# Reading a Nanobody Interface with a NUDIX Hydrolase

The target was a NUDIX hydrolase from Actinomycetota, possibly one domain of it: MSAPPDAEVQAAGGVVVRWSDDVLELLLCHRPRYDDWSFPKGKLDAGETHADAARREILEETGLDVELGAALPSVYYRDAKGRSKAVRYWVATVSAGTFVPNPEVDEIRWVPPDEALRLLSYIHDRRLVPAAVEVASVTG

The starting nanobody, numbered sequentially like the target, was: DVQLVESGGGLVQPGGSLRLSCAASESSLSLYAMAWYRQGPGEQRELVAVISDDGFTYYADSVKGRFTISRDNAKNMVYLLMSNLRPEDTAVYYCNRFGYGPWGQGTQVTVSS

The two are predicted to dock like this:
Amino acid sequence: MSAPPDAEVQAAGGVVVRWSDDVLELLLCHRPRYDDWSFPKGKLDAGETHADAARREILEETGLDVELGAALPSVYYRDAKGRSKAVRYWVATVSAGTFVPNPEVDEIRWVPPDEALRLLSYIHDRRLVPAAVEVASVTG
Amino acid sequence: DVQLVESGGGLVQPGGSLRLSCAASESSLSLYAMAWYRQGPGEQRELVAVISDDGFTYYADSVKGRFTISRDNAKNMVYLLMSNLRPEDTAVYYCNRFGYGPWGQGTQVTVSS
């Protein structure tokens, strides 16, 4: 097993975006367990690539199938148990699906970037917002 | 519609400094995250810096350590302090609410010897 040398926990997720009347919107998830807002993400399963984990976790948490676009800068932090954690993110767009509230995520919101900065609960997530805007503006 | 006026551009030599200003006449900027964008000759618009309503800041890699975004909510102003300017910083600079396009006239910055 070749674990990444710089993190004990590997996870992946996405900044899911859409254009609504020339306004870019980002998908944020509310988790009732923590009463917080974040981007969809989760730990890799055995044998899974980060890209596959991102698609799977987005689908599991939001019910949405996505196409991954450009990669965003990785996020590193220590989790609540003190383990080093690396999360890879992509900008993503919806190809299919419909949100159904679930025990992990009970609400989603599509918000413009400045509202995302206000609503996101964690500083490491807030840093993804401008990075996603840069990528979406170039590719859009 | 928020009307924003950018100012403070000009001609400067490499290594020089400028401070750009962004003023709104009709809306309180304090409610919003604000951003500076720039567009060089023949280039696409790029995000330069962001400041949120609660003071979170972000900088593009190309300007980190050289540029500082700030706001003065009492004066309804947003600023971009540019230091150690390089020829590649030559562009029209625009200020707007973060996430919205810079569709105004902007302020020209030219870095040349």

All structures and binding outcomes here were computed, and none was tested by experiment.

## Step 1

The binder received L31->S + A33->D + D54->N + F56->L. In CDR1, L31 had made a backbone hydrogen bond to target R118, and A33 had rested on target D114. In CDR2, D54 had formed a salt bridge with target R126, while F56 lay against target L117, I123, R126 and R127.

The combination was predicted to be severely damaging, and the starting design remained the reference for comparison. No reliable binding pose emerged. Plausible causes included an acid placed beside D114, a lost charge pair and a smaller side chain at 56.

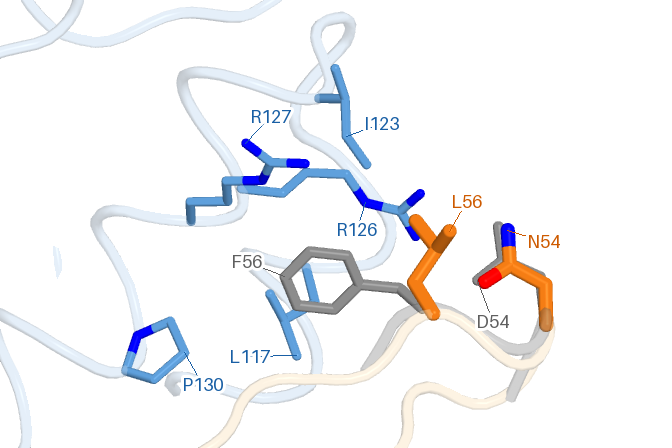
F56->L and D54->N laid onto the earlier pose near target L117, I123, R126 and R127, with old side chains gray, new ones orange and target residues blue. Only one of the repeated predictions is pictured each time, with dashes for its possible hydrogen bonds; the text goes by what most predictions agree on, which may be fewer bonds.

## Step 2

Next came L31->Y + A33->L + D53->N + F56->I. L31, A33 and F56 had the contacts just described, and D53 in CDR2 only grazed target R118.

This set was predicted to be very damaging and was dropped. The complex could not be modelled with confidence. Leucine may have crowded target D114, and isoleucine lacks the flat ring that can cover the nonpolar stems of arginines.

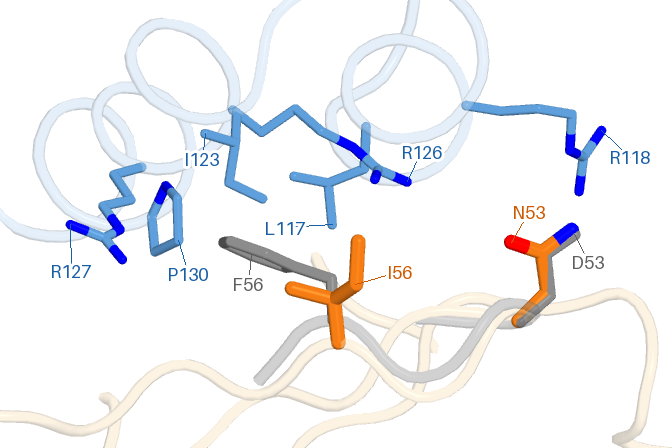
F56->I and D53->N laid onto the earlier pose near target L117, R118, R126 and R127.

## Step 3

The replacements were Y32->F + D53->G + F56->V + Y100->F. Apart from F56, the old residues were peripheral: Y32 brushed target D114 and R118, D53 brushed R118, and Y100 in CDR3 brushed target P112.

The result was predicted to be strongly damaging, with no dependable pose, and was discarded. Every variant so far had removed F56, which suggested that its ring mattered, although it had never changed alone.

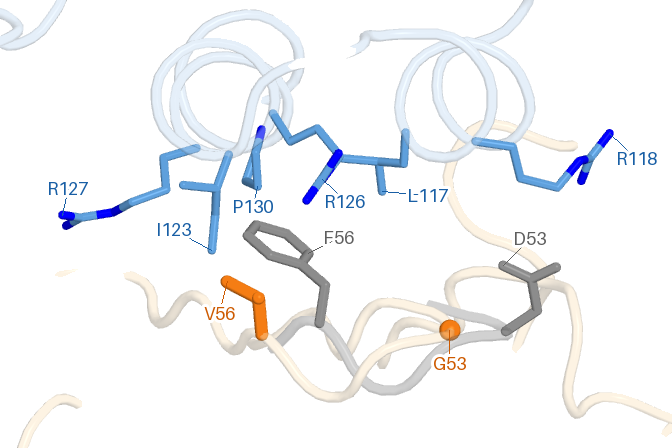
F56->V and D53->G beside target L117, R118, I123, R126 and R127.

## Step 4

M34->I altered a CDR1 residue that had no steady contact with the target.

It was predicted to be advantageous, and the variant became the reference. I34 also stayed out of contact, but the backbones of binder A33 and F98 gained hydrogen bonds to target D114. Position 34 usually faces the nanobody core, so the branched side chain may have helped by settling the nearby loops.

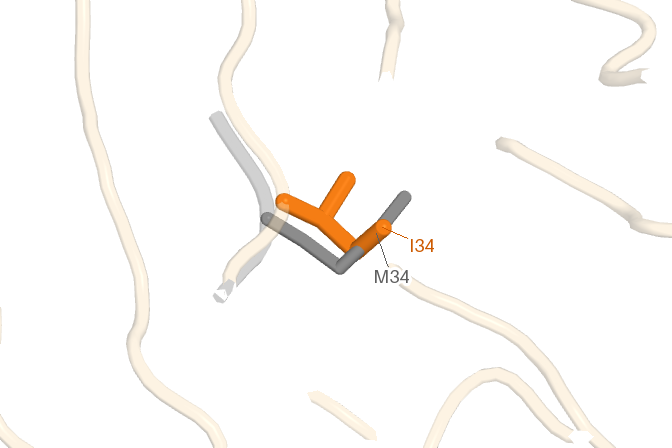
M34->I, with no target residue close enough to be drawn.

## Step 5

This step combined L31->N + F98->L + G101->L. L31 bonded through its backbone to target R118. In CDR3, F98 covered target P113, D114, L117, V129, P130 and V133 and shared a backbone bond with D114, while G101 had no steady partner.

Together they were predicted to be advantageous, and all were carried forward. N31 kept the R118 bond, and L98 covered only P113 and V133. L101 reached target W19 and D22, and the backbones of binder L101 and G99 paired with those of target D22 and L24. Binder D53 gained a salt bridge to R118, and binder R97 no longer sat near that like charge, though Y58 lost its hydrogen bond to target E134. The likely benefit was a strand-like grip by CDR3, but no single replacement could be credited.

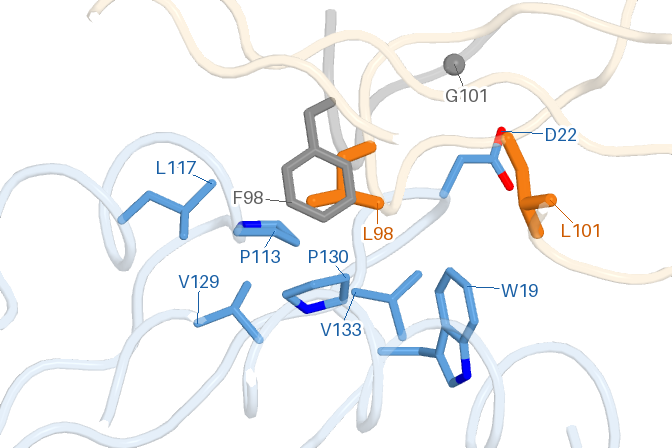
F98->L and G101->L with target W19, D22, P113 and V133 among the surrounding residues.

## Step 6

The binder was given N31->L + I34->M + G55->D + L101->G. N31 had bonded to target R118, and L101 had leaned on target W19 and D22. Neither I34 nor G55 in CDR2 had a steady contact.

The prediction was that this would be damaging, so the reference stood. The backbone bonds to R118 and D22 survived, but G101 offered no side chain for packing. That loss and the reversal of the helpful replacement at 34 were both reasonable suspects.

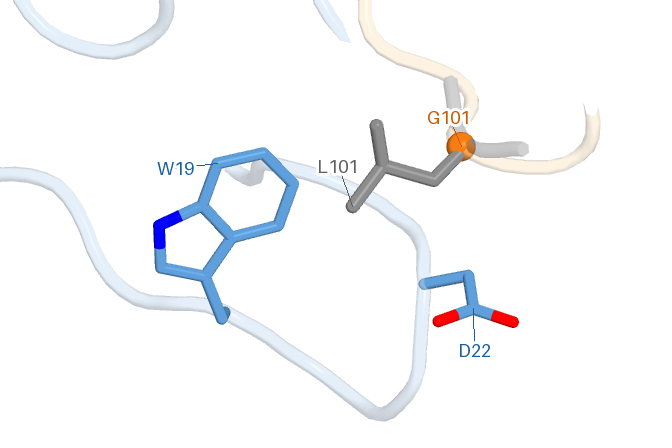
L101->G beside target W19 and D22.

## Step 7

Y58->W enlarged a CDR2 ring that rested on target P130.

It was predicted to be tolerated, with no clear gain, and was not adopted. W58 rested on the same proline, so either aromatic ring apparently served. The backbone bond from binder A33 to target D114 disappeared without evident cost.

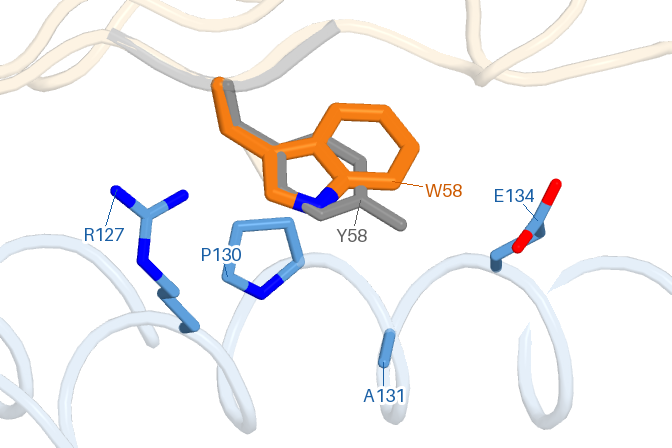
Y58->W near target R127, P130, A131 and E134.

## Step 8

Y32->Q + Y58->W + G99->H followed. Y32 had skimmed target D114, Y58 had lain on target P130, and G99 had paired its backbone with target L24.

The trio was predicted to be severely damaging and was set aside. Q32 still skimmed D114, and W58 added target E134. H99 pressed against target W19, L24, P113 and V133 and hydrogen-bonded to S137, but the backbone pairing with L24 was gone. Binder Y100 and L101 also lost their packing on target V23 and W19. Since W58 alone had been tolerated, a likely reading was that histidine wedged CDR3 away from the strand, though Q32 could have contributed.

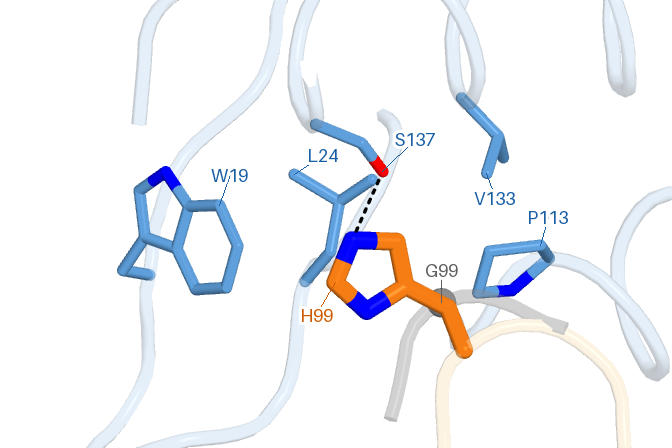
G99->H among target W19, L24, P113, V133 and S137.

## Step 9

Here the replacements were N31->L + A33->W + R97->I. N31 had bonded to target R118. A33 had packed and hydrogen-bonded against target D114, with which R97 in CDR3 formed a salt bridge.

This variant was predicted to be very damaging and was rejected. The pose shifted, and W33 landed on target L117, R126, R127 and P130. L31 lost contact, I97 hardly reached D114, and binder D53 and D54 lost their salt bridges to target R118 and R126. Binder Y58 gained contacts with target A131 and E134, but these apparently could not offset the broken charge pairs.

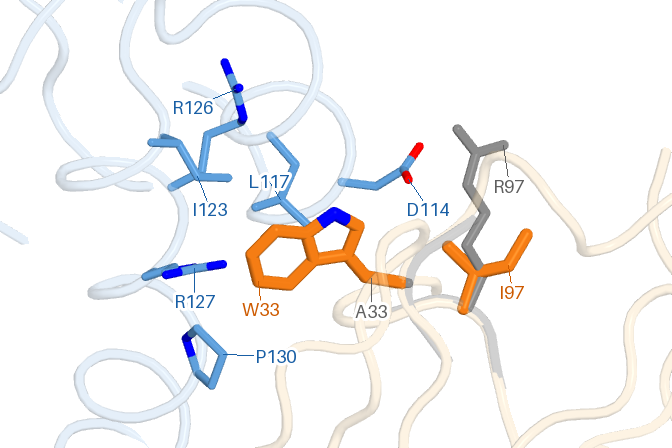
A33->W and R97->I near target D114, L117, R126, R127 and P130, with the old binder laid onto the new pose.

## Step 10

The next set was Y32->I + F56->Y + G99->R. Y32 had lightly touched target D114, F56 had covered target L117 and R126, and G99 had backbone-bonded to target L24.

A strongly damaging effect was predicted, and the reference was kept. No trustworthy pose was found. Arginine, like histidine, may have been too large for position 99, although the other two replacements could not be cleared.

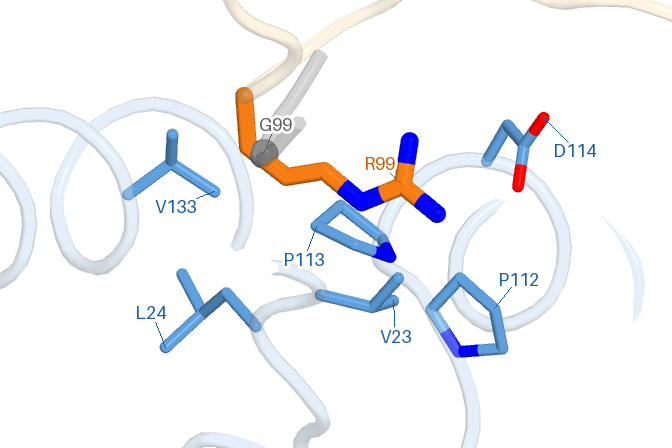
G99->R near target V23, L24, P113 and V133.

## Step 11

In L29->I + G55->D + L101->G, neither L29 in CDR1 nor G55 had a steady target contact, whereas L101 lay on target W19 and D22.

These replacements were predicted to be damaging and were not retained. G101 kept only the backbone bond to D22, and binder Y100 left target P112. Binder P102 gained packing on D22, and Y58 bonded to target E134. Losing the leucine again fitted the outcome, but G55->D had accompanied it both times and might have strained the CDR2 turn.

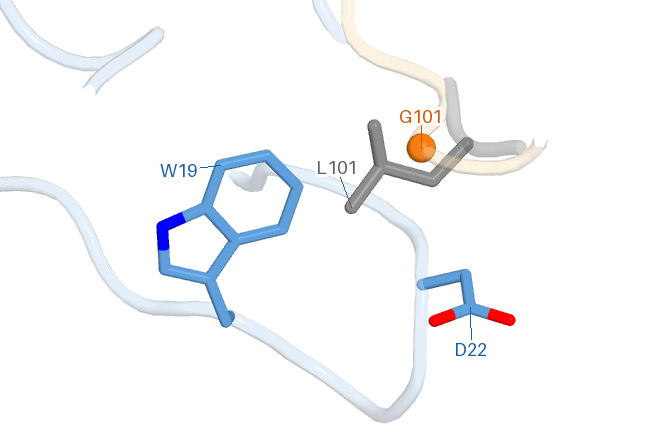
L101->G next to target W19 and D22.

## Step 12

This variant carried S28->I + N31->L + L101->Y. S28 in CDR1 had no steady partner, N31 bonded to target R118, and L101 touched target W19 and D22.

It was predicted to be severely damaging, leaving the reference unchanged. I28 stayed out of contact, and L31 kept the R118 bond. Y101 held D22 but missed W19, perhaps because a rigid ring fitted poorly there. These modest contact changes did not explain so large a drop.

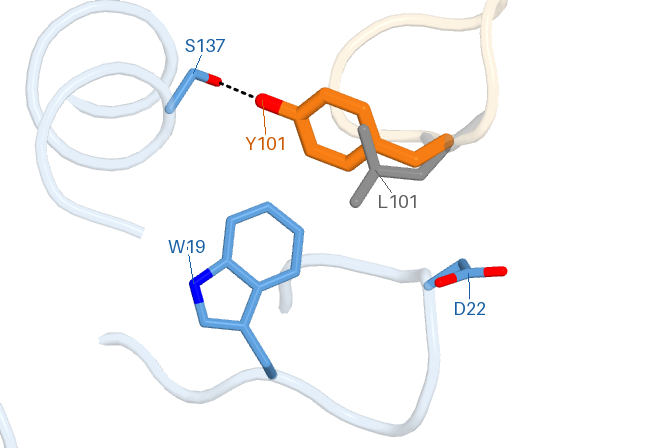
L101->Y near target W19, D22 and S137.

## Step 13

The replacements were Y32->R + Y100->F + L101->R + P102->K. Y32 had grazed target D114, and Y100 had packed against target V23 and P112. L101 had held target W19 and D22, which P102 only brushed.

The set was predicted to be advantageous and became the new reference. R101 preserved the leucine's contacts, while adding a salt bridge to D22 and a hydrogen bond to the backbone of target D21. F100 lay on D22 and V23, K102 lay on D22, and R32 still only grazed D114. Arginine's nonpolar stem and charged tip seemed well matched to a tryptophan beside an acidic loop, though its contribution was not isolated.

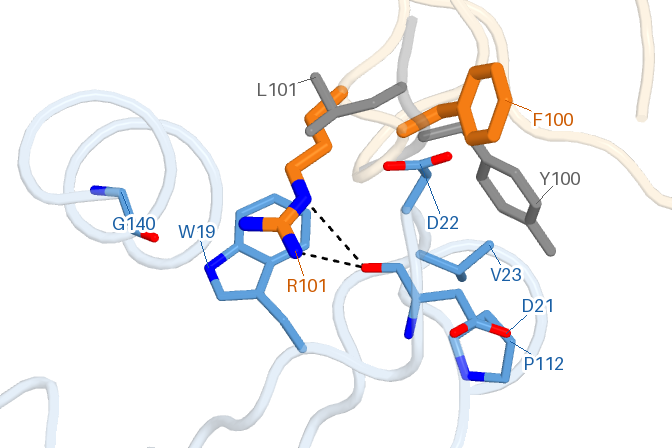
L101->R and Y100->F with target W19, D21, D22, V23 and P112.

## Step 14

N31->Y + Y58->V + R97->K + L98->A came next. N31 had bonded to target R118, Y58 had rested on target P130, R97 had paired with target D114, and L98 had covered target P113 and V133.

The outcome was predicted to be very damaging, and none was kept. Y31 and V58 retained their partners, but K97 lost D114 and A98 no longer reached V133. Binder R32 picked up a salt bridge to D114, while A33 lost its backbone bond there. Positive charge alone apparently did not reproduce the reach and geometry of R97, and the smaller hydrophobic side chains probably added to the cost.

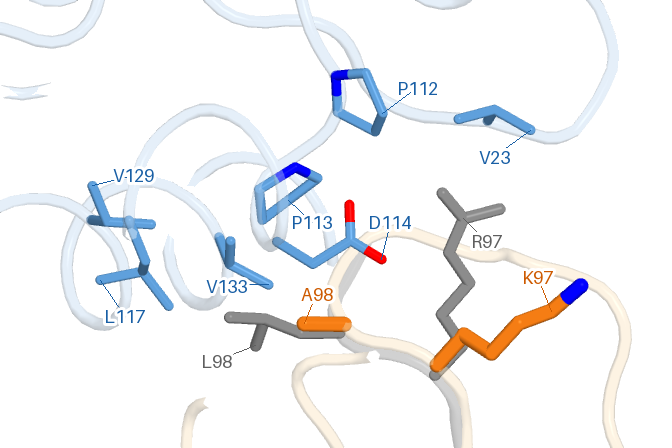
L98->A and R97->K near target P113, D114, L117 and V133.

## Step 15

N31->G removed the side chain from a residue whose backbone bonded to target R118.

It was predicted to be tolerated, and the reference stayed as it was. G31 kept the bond, as suited a contact made by the backbone. Binder D53 lost its salt bridge to R118, which suggested that this pair was dispensable.

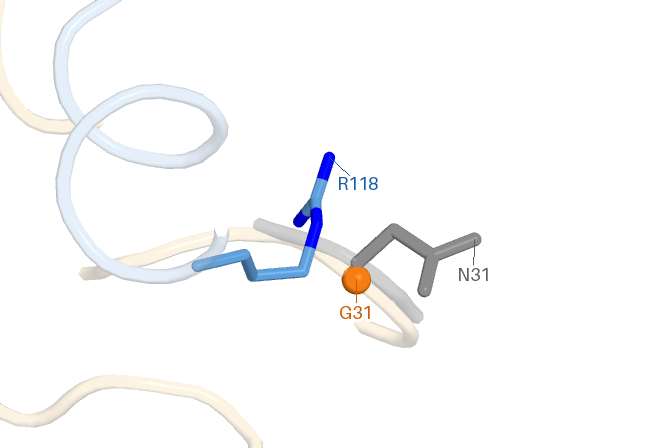
N31->G beside target R118.

## What the target favored

The best design came from step 13 and included the replacements from steps 4 and 5. It had a confidently modelled interface and was predicted to be far better than the start: DVQLVESGGGLVQPGGSLRLSCAASESSLSNRAIAWYRQGPGEQRELVAVISDDGFTYYADSVKGRFTISRDNAKNMVYLLMSNLRPEDTAVYYCNRLGFRKWGQGTQVTVSS

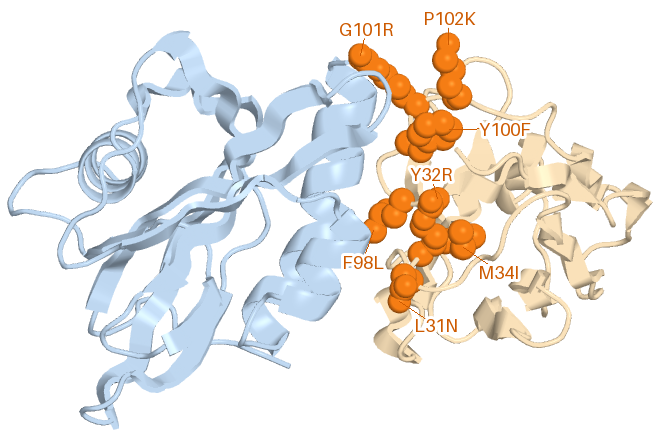
The whole final complex, with the target pale blue, the binder pale orange and side chains that differ from the start as orange spheres.

On the target's helices, the predictions favored hydrophobic cover: binder F56 over L117, I123 and the stems of R126 and R127, tyrosine or tryptophan at 58 on P130, and L98 on P113 and V133. Binder L47 and V50 also lay against P130. At target D114, they favored a small residue at binder 33 and arginine at 97. Binder 31 bonded through its backbone and accepted asparagine or glycine, while isoleucine at 34 helped from outside the interface.

Along the target's strand and acidic loop, the predictions favored glycine at binder 99 for backbone pairing with L24, an aromatic ring at 100 on V23, and a side chain at 101 that reached W19, with arginine also engaging D21 and D22.

They disfavored variants that replaced F56 or R97, enlarged A33 or G99, cut 98 down to alanine, or lost the contact from 101 to W19. Those warnings came from combined replacements, so each remained an inference about the individual position.